The target is a type II toxin-antitoxin system VapC family toxin from Longimicrobium sp.

Target sequence: MGRLTSRVPDGSRILLDSVSIVYYIERNPRYFAAAAEWMERVNAGRLTAAASALLLAEVLVPAYRAGNAAAARQARAALERIPNFELLQVTAAVSDVAARLRAEHNLRTPDALHVATALGEGAEWIVTNDHRLRRVEAEGIRVWLFDDHVN

Starting minibinder: MTEEERKFLEAKVEQQYHDIKSMFEDLGNQGRTIADWYNYIKELKKKLPDDDPEVLFAQQMLKMHIAQFGYMIEEIIEAIEDYLADAKKLL

A model of the two together, with the target as the first chain:
């Protein structure tokens, strides 16, 4: 159990949003230590993690814009191979819940889809840096923010 | 326009307004990400030559985030144009 992420106990089920993955991949100068700690706990089996497959549409854009489809394929394959981690499809049921979340919490569609995926998966925590997602704690899920745990 | 069409358009315009506000918040967060990378590069260059692989990688990440910022501005402009065009129909 790492120092930065210890508020989430071992055995928890978490939802990682796209920024959590980006911080890890890019070695973000502010947030990488926390992102790496999350990935270490997931890889070790101390947590189970999921993300929406929507995250691929958010994470792979820079590779495709650079004309580097091979890098995009490599990044996708790496994500799909993470142990104890699952990319979940955006189903009609998830989209319906996302529409309700948009109406009730004034979320943009990508955020609402991530939250709806977390609720449908039974995730106990959403790991994000979007402060607006605190609103969804009313749905009975907890929000872990990088900004609360990293300076 | 029918009353039902007007009510639908009013709801759409209200949602567009909220979406645009959220997009500006996202843009501000992207600006902080750019500043973080810029400051990190400054610290790296105190210890490493300009052609060090770590410096070059960080500069590439900064360039990517600056480009993303520009794309986000384009998205916001388009959203504002759509919002104003729809709002004008309610006059």
């Amino acid at each position: 159990m790492g120092r930065l992420t210890s508020r989430v106990p071992d055995g928890s089920r978490i939802l990682l949003d796209s920024v959590s993955i980006v911080y890890y991949i890019e070695r973000n100068p502010r947030y990488f230590a926390a992102a790496a700690e999350w990935m270490e706990r997931v890889n070790a089996g101390r947590l189970t993690a999921a993300a929406s497959a929507l995250l691929l549409a958010e994470v792979l854009v820079p590779a495709y814009r650079a004309g580097n489809a091979a890098a995009a394929r490599q990044a996708r394959a790496a994500l799909e191979r993470i142990p104890n981690f699952e990319l979940l499809q955006v189903t009609a049921a998830v989209s319906d819940v996302a529409a309700r979340l948009r109406a009730e919490h004034n979320l943009r569609t990508p955020d609402a889809l991530h939250v709806a995926t977390a609720l449908g998966e039974g995730a106990e925590w959403i790991v994000t840096n979007d402060h607006r997602l605190r609103r969804v704690e009313a749905e009975g899920i907890r929000v872990w923010l990088f900004d609360d745990h990293v300076n | 326009m029918t009353e039902e069409e007007r009510k639908f358009l009013e709801a759409k315009v209200e949602q567009q307004y909220h979406d645009i506000k959220s997009m500006f918040e996202d843009l501000g967060n992207q600006g902080r990400t750019i500043a973080d990378w810029y400051n990190y590069i400054k610290e790296l260059k105190k210890k490493l030559p300009d052609d060090d692989p770590e410096v070059l990688f960080a500069q590439q990440m900064l360039k990517m985030h600056i480009a993303q910022f520009g794309y986000m501005i384009e998205e916001i402009i388009e959203a504002i144009e759509d919002y104003l065009a729809d709002a004008k129909k309610l006059l």

All structures here, and all reported gains, losses and ties, are computed estimates rather than measurements.

## Design 1: D26Q/Y71Q

D26Q/Y71Q was predicted to impair binding severely relative to the starting design. On the binder's first helix, Asp26 had formed salt bridges with target Arg108 and Arg132, despite lying near the target's like-charged Asp130. Neutral Gln26 kept only a hydrogen bond to Arg108. On the second helix, Gln71 hydrogen-bonded to target Arg65 where Tyr71 had packed against it. Binder Ser22 also lost its backbone hydrogen bond to Arg132, and binder Gln68 its bond to Arg65. Removing an acid from between arginines was a plausible cause, though the mutations were not separated.

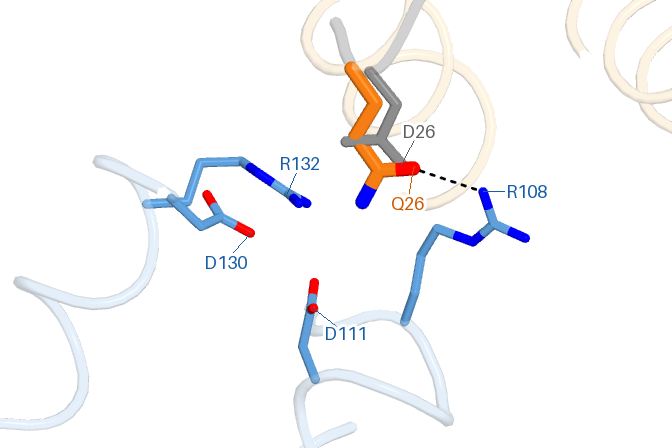
D26Q with target Arg108, Asp111, Asp130 and Arg132, showing the old side chain in gray, the new one in orange and target residues in blue. Throughout, dashed lines are the polar contacts of just the one model drawn; the text counts only contacts that most of the models share.

## Design 2: Q15D/Y40F

Q15D/Y40F left predicted binding about the same, so the starting design remained the current lead. In the first helix, Asp15 made a salt bridge with target Arg102 in place of the packing by Gln15. Phe40 rested on target Pro29 as Tyr40 had, suggesting that the hydroxyl mattered little. An exposed ion pair may only just repay the cost of shedding water.

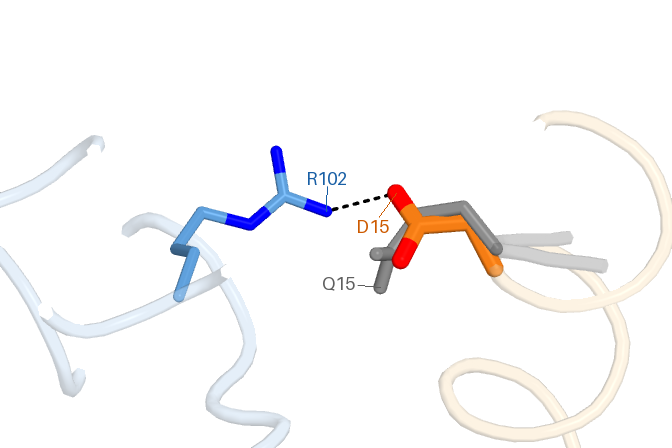
Q15D beside target Arg102.

## Design 3: E25W/W37L

E25W/W37L came out far behind in the prediction and was dropped. In the current lead, binder Glu25 paired with target Arg132, while binder Trp37 lay against target Glu26, Arg27 and Pro29. The variant could not be placed reliably on the target, so its contacts were unknown. Either losing the charge or shrinking the broad ring could have been responsible.

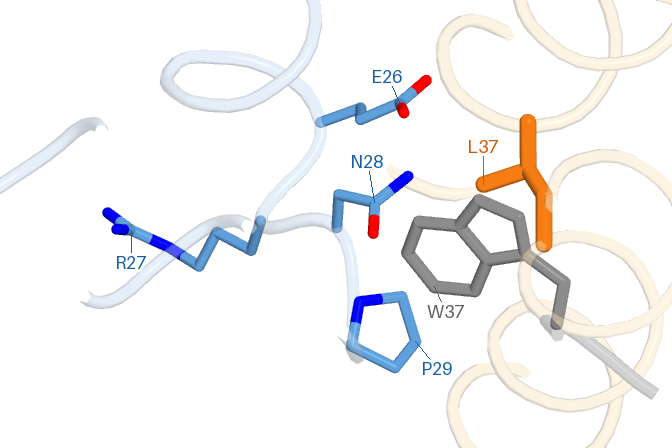
W37L with target Glu26, Arg27, Asn28 and Pro29.

## Design 4: S22Y/W37I

For S22Y/W37I, the predicted effect was strongly negative. Binder Ser22 had sat against target Arg108 and hydrogen-bonded to target Arg132, including through the backbone. This variant also lacked a trustworthy bound structure. Tyrosine may have been too bulky for the serine's place, and isoleucine could hardly reproduce the flat face of Trp37, but neither explanation was tested alone.

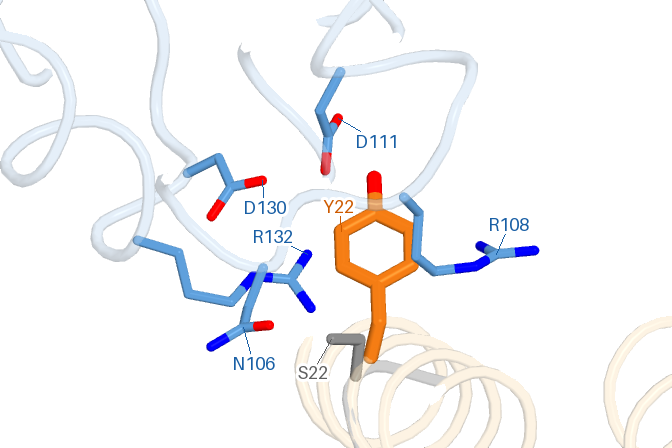
S22Y, laid onto the earlier design's pose, with target Asn106, Arg108, Asp111, Asp130 and Arg132.

## Design 5: Q15M/N29A

Q15M/N29A was predicted to improve binding and became the current lead. Binder Met15 packed against target Arg102, as Gln15 had, and its flexible, nonpolar side chain may have better suited the hydrocarbon stretch of the arginine. Binder position 29 had no lasting target contact before or after, although alanine generally favors a helix more than asparagine does. Either mutation could have helped. The gain came despite lost hydrogen bonds from binder Arg32 to target Tyr31 and from binder Gln68 to target Arg65.

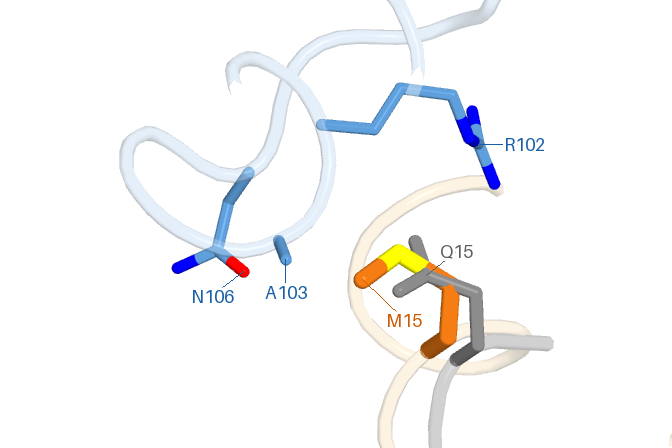
Q15M near target Arg102, Ala103 and Asn106.

## Design 6: Y40R/Y71W

The computed effect of Y40R/Y71W was roughly neutral, and it was not kept. Binder Arg40 still packed on target Pro29, and binder Trp71 on target Arg65, while binder Ser22 picked up packing against target Arg132. Both mutated positions seemed able to use different large side chains to cover the same partner.

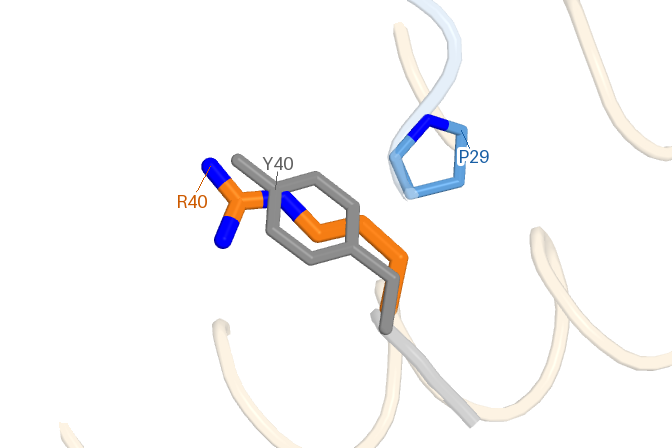
Y40R against target Pro29.

## Design 7: Q30E/F57Y

With Q30E/F57Y, predicted binding was stronger, making this the current lead. On the binder's second helix, Phe57 had only grazed target Glu26, whereas Tyr57 hydrogen-bonded to that residue's backbone. The added hydroxyl thus offered a plausible source of the gain. Binder Gln68 also recovered its hydrogen bond to target Arg65. Binder position 30 made no persistent target contact as glutamine or glutamate, but an indirect contribution could not be excluded.

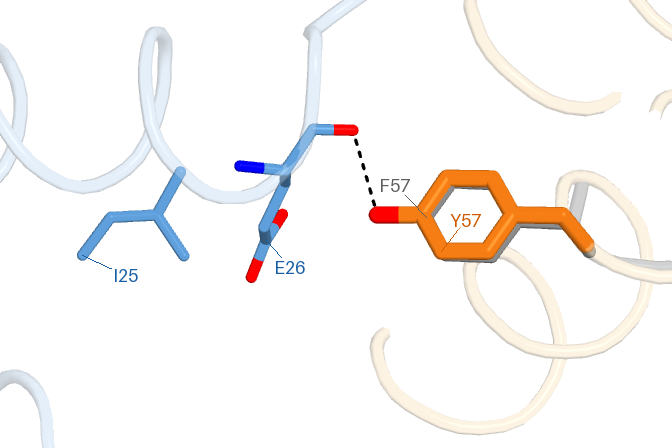
F57Y beside target Ile25 and Glu26.

## Design 8: I41V/K88E

I41V/K88E came out about level in the prediction and was set aside. Neither binder position, 41 in the first helix or 88 in the second, engaged the target consistently before or after. Trimming a methyl group and reversing a charge apparently mattered little away from the interface.

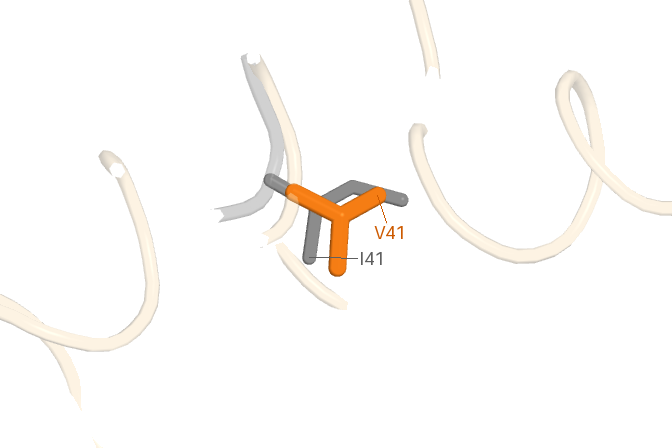
I41V, with no target residue close enough to be drawn.

## Design 9: E14D/Q59E

Predicted binding was essentially unchanged by E14D/Q59E, so the current lead stood. The mutations shortened an acid in the binder's first helix and added one in the second. Neither the old nor the new side chains held a target contact, which fitted the lack of effect.

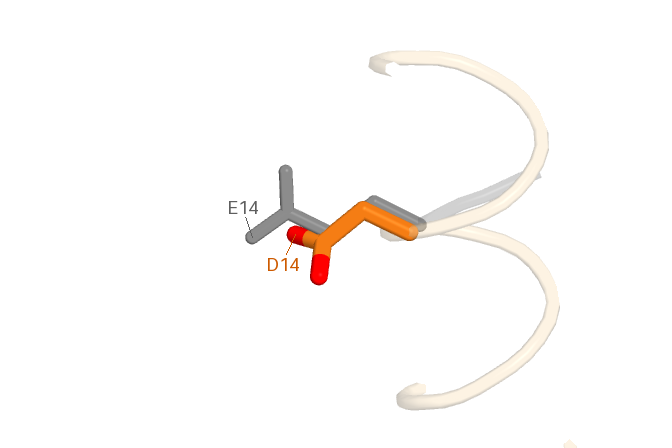
E14D, with no target residue near enough to show.

## Design 10: D19V/E25L

D19V/E25L was computed to be unfavorable and was not carried forward. Binder Asp19 had formed a salt bridge with target Arg102 and packed on target Arg108, but Val19 merely brushed Arg102. Binder Leu25 preserved the packing of Glu25 against target Arg132 without its salt bridge, and binder Met15 lost contact with Arg102. New bonds from binder Arg32 to target Tyr31 and Asp147 did not make up the difference. This arginine-rich patch seemed to need at least one of the two acids.

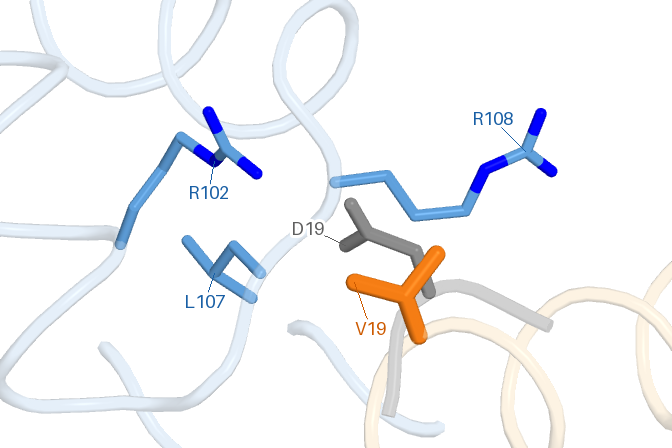
D19V with target Arg102, Leu107 and Arg108.

## Design 11: W37N/Y71D

Predicted binding was far weaker with W37N/Y71D than with the current lead. Binder Trp37 had spanned target Glu26, Arg27, Asn28 and Pro29, where a helix runs into a loop, but the small Asn37 reached only Pro29. Binder Asp71 replaced tyrosine's packing on target Arg65 with a salt bridge, and binder Gln68 lost its hydrogen bond there. The shrunken contact surface was the likelier cause, given that every design lacking Trp37 had fared very poorly.

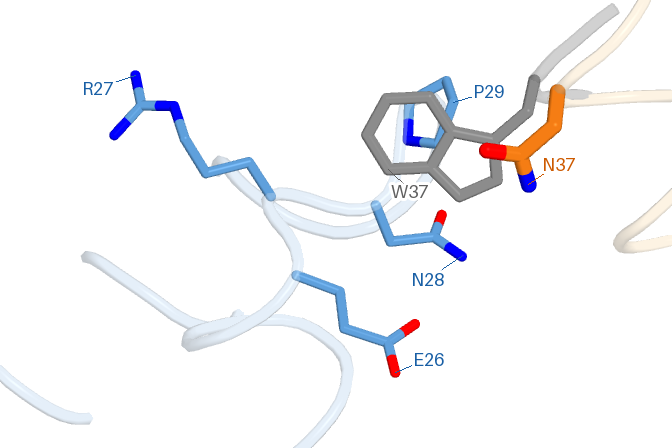
W37N with target Glu26, Arg27, Asn28 and Pro29.

## Design 12: M64K/Y71D

M64K/Y71D was computed to be about neutral and was not adopted. In the second helix, Met64 had packed on target Glu26 and Pro62; Lys64 kept the Pro62 contact and formed a salt bridge with Glu26. Binder Asp71 again paired with target Arg65, and the hydrogen bond from binder Gln68 again disappeared. Unless Lys64 was masking a penalty, Y71D was tolerated, which pointed further to W37N as the problem in design 11.

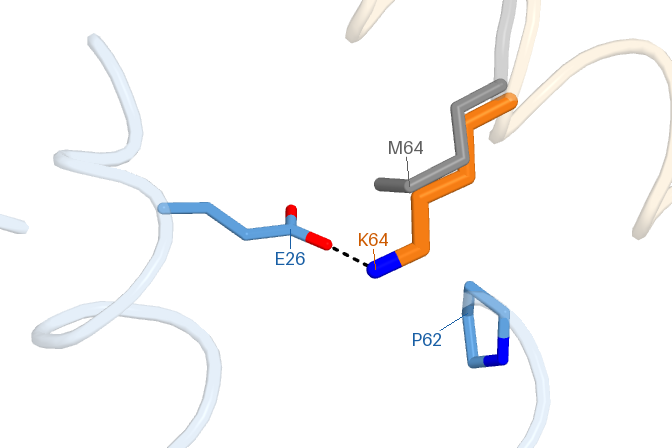
M64K with target Glu26 and Pro62.

## Design 13: H65P/Y71W

H65P/Y71W was predicted to impair binding greatly, leaving the current lead in place. Binder His65 had hydrogen-bonded to target Glu26, while Pro65 made no stable contact. Binder Trp71 only skimmed target Arg65, and binder Trp37 lost its packing on Glu26, although binder Arg32 gained a salt bridge to target Asp147. Since Y71W had been tolerated in design 6, proline was the main suspect. It lacks a backbone NH and may have distorted the second helix as well as removing the histidine's bond.

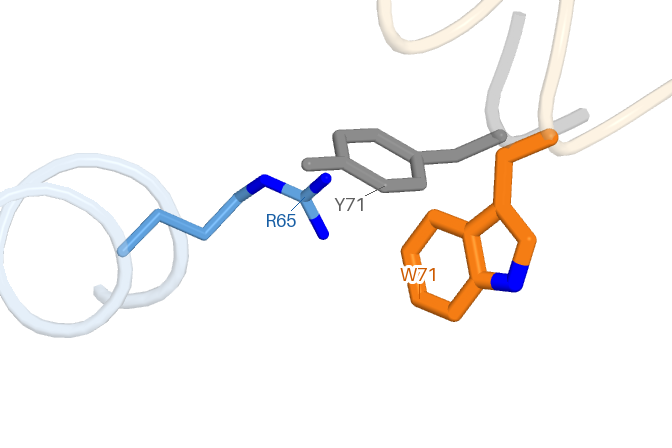
Y71W beside target Arg65.

## Design 14: M15Q/Y57F

The predicted effect of M15Q/Y57F was negative, and it was discarded. It restored two starting residues while retaining binder Ala29 and Glu30. Binder Gln15 still packed on target Arg102, and binder Phe57 packed on target Glu26 without the hydrogen bond to its backbone. This suggested that Met15, Tyr57 or both had contributed to the earlier gains, without revealing their shares.

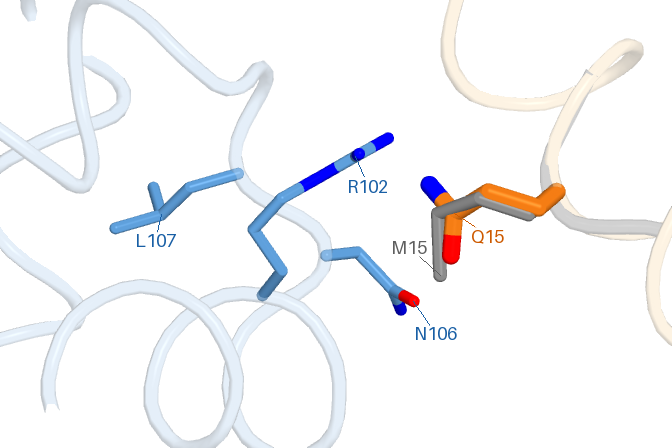
M15Q near target Arg102, Asn106 and Leu107.

## Design 15: E25D/M64R

E25D/M64R finished roughly even with the current lead in the prediction and did not replace it. The shorter binder Asp25 retained the salt bridge to target Arg132 but gave up the packing. Binder Arg64, like Lys64 before it, paired with target Glu26 while resting on Pro62. Once again, an added salt bridge came with no clear net benefit.

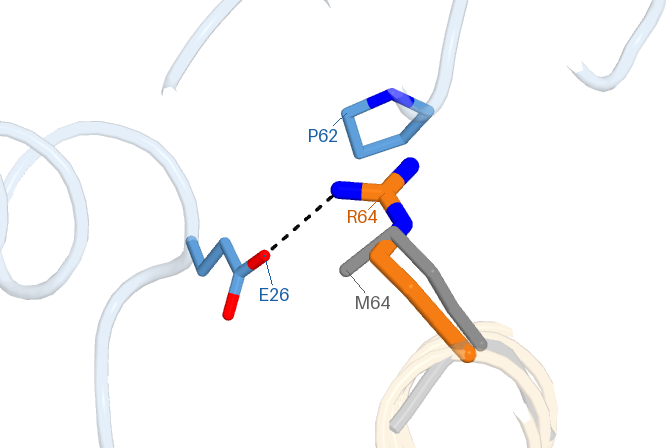
M64R with target Glu26 and Pro62.

## The best design and what the target favored

Design 7 was the best overall. It carried Q15M/N29A/Q30E/F57Y, and its predicted binding was far stronger than that of the start, with a confidently modelled interface.

Final sequence: MTEEERKFLEAKVEMQYHDIKSMFEDLGAEGRTIADWYNYIKELKKKLPDDDPEVLYAQQMLKMHIAQFGYMIEEIIEAIEDYLADAKKLL

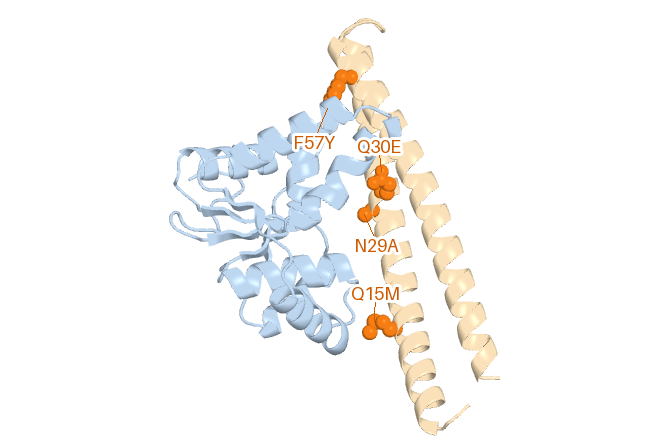
The whole final complex, with the target in pale blue, the binder in pale orange and the side chains that differ from the start as orange spheres.

At target Arg102, Arg108 and Arg132, the predictions favored acids at binder positions 19, 25 and 26, with a small, hydrogen-bonding serine at 22 and methionine at 15. Binder His18 packed on target Asn106, Met23 on Arg108 and Met61 on Glu26, while Asp36 paired with Arg30, but none of these was varied.

Around target Glu26 to Pro29, the predictions favored the broad ring of binder Trp37, a Tyr57 hydroxyl reaching the Glu26 backbone, and hydrogen-bonding His65 in an unbroken helix. Other binder positions appeared more permissive: 40 accepted aromatics or arginine, 64 methionine or a long basic side chain, and 71 aromatics or aspartate.

Because mutations came in pairs, the individual preferences remained inferences. On that basis, the predictions argued against neutralizing the acids facing the arginines, adding bulk at 22, shrinking Trp37 or putting proline at 65, and they gave little reason to trade existing packing for extra salt bridges.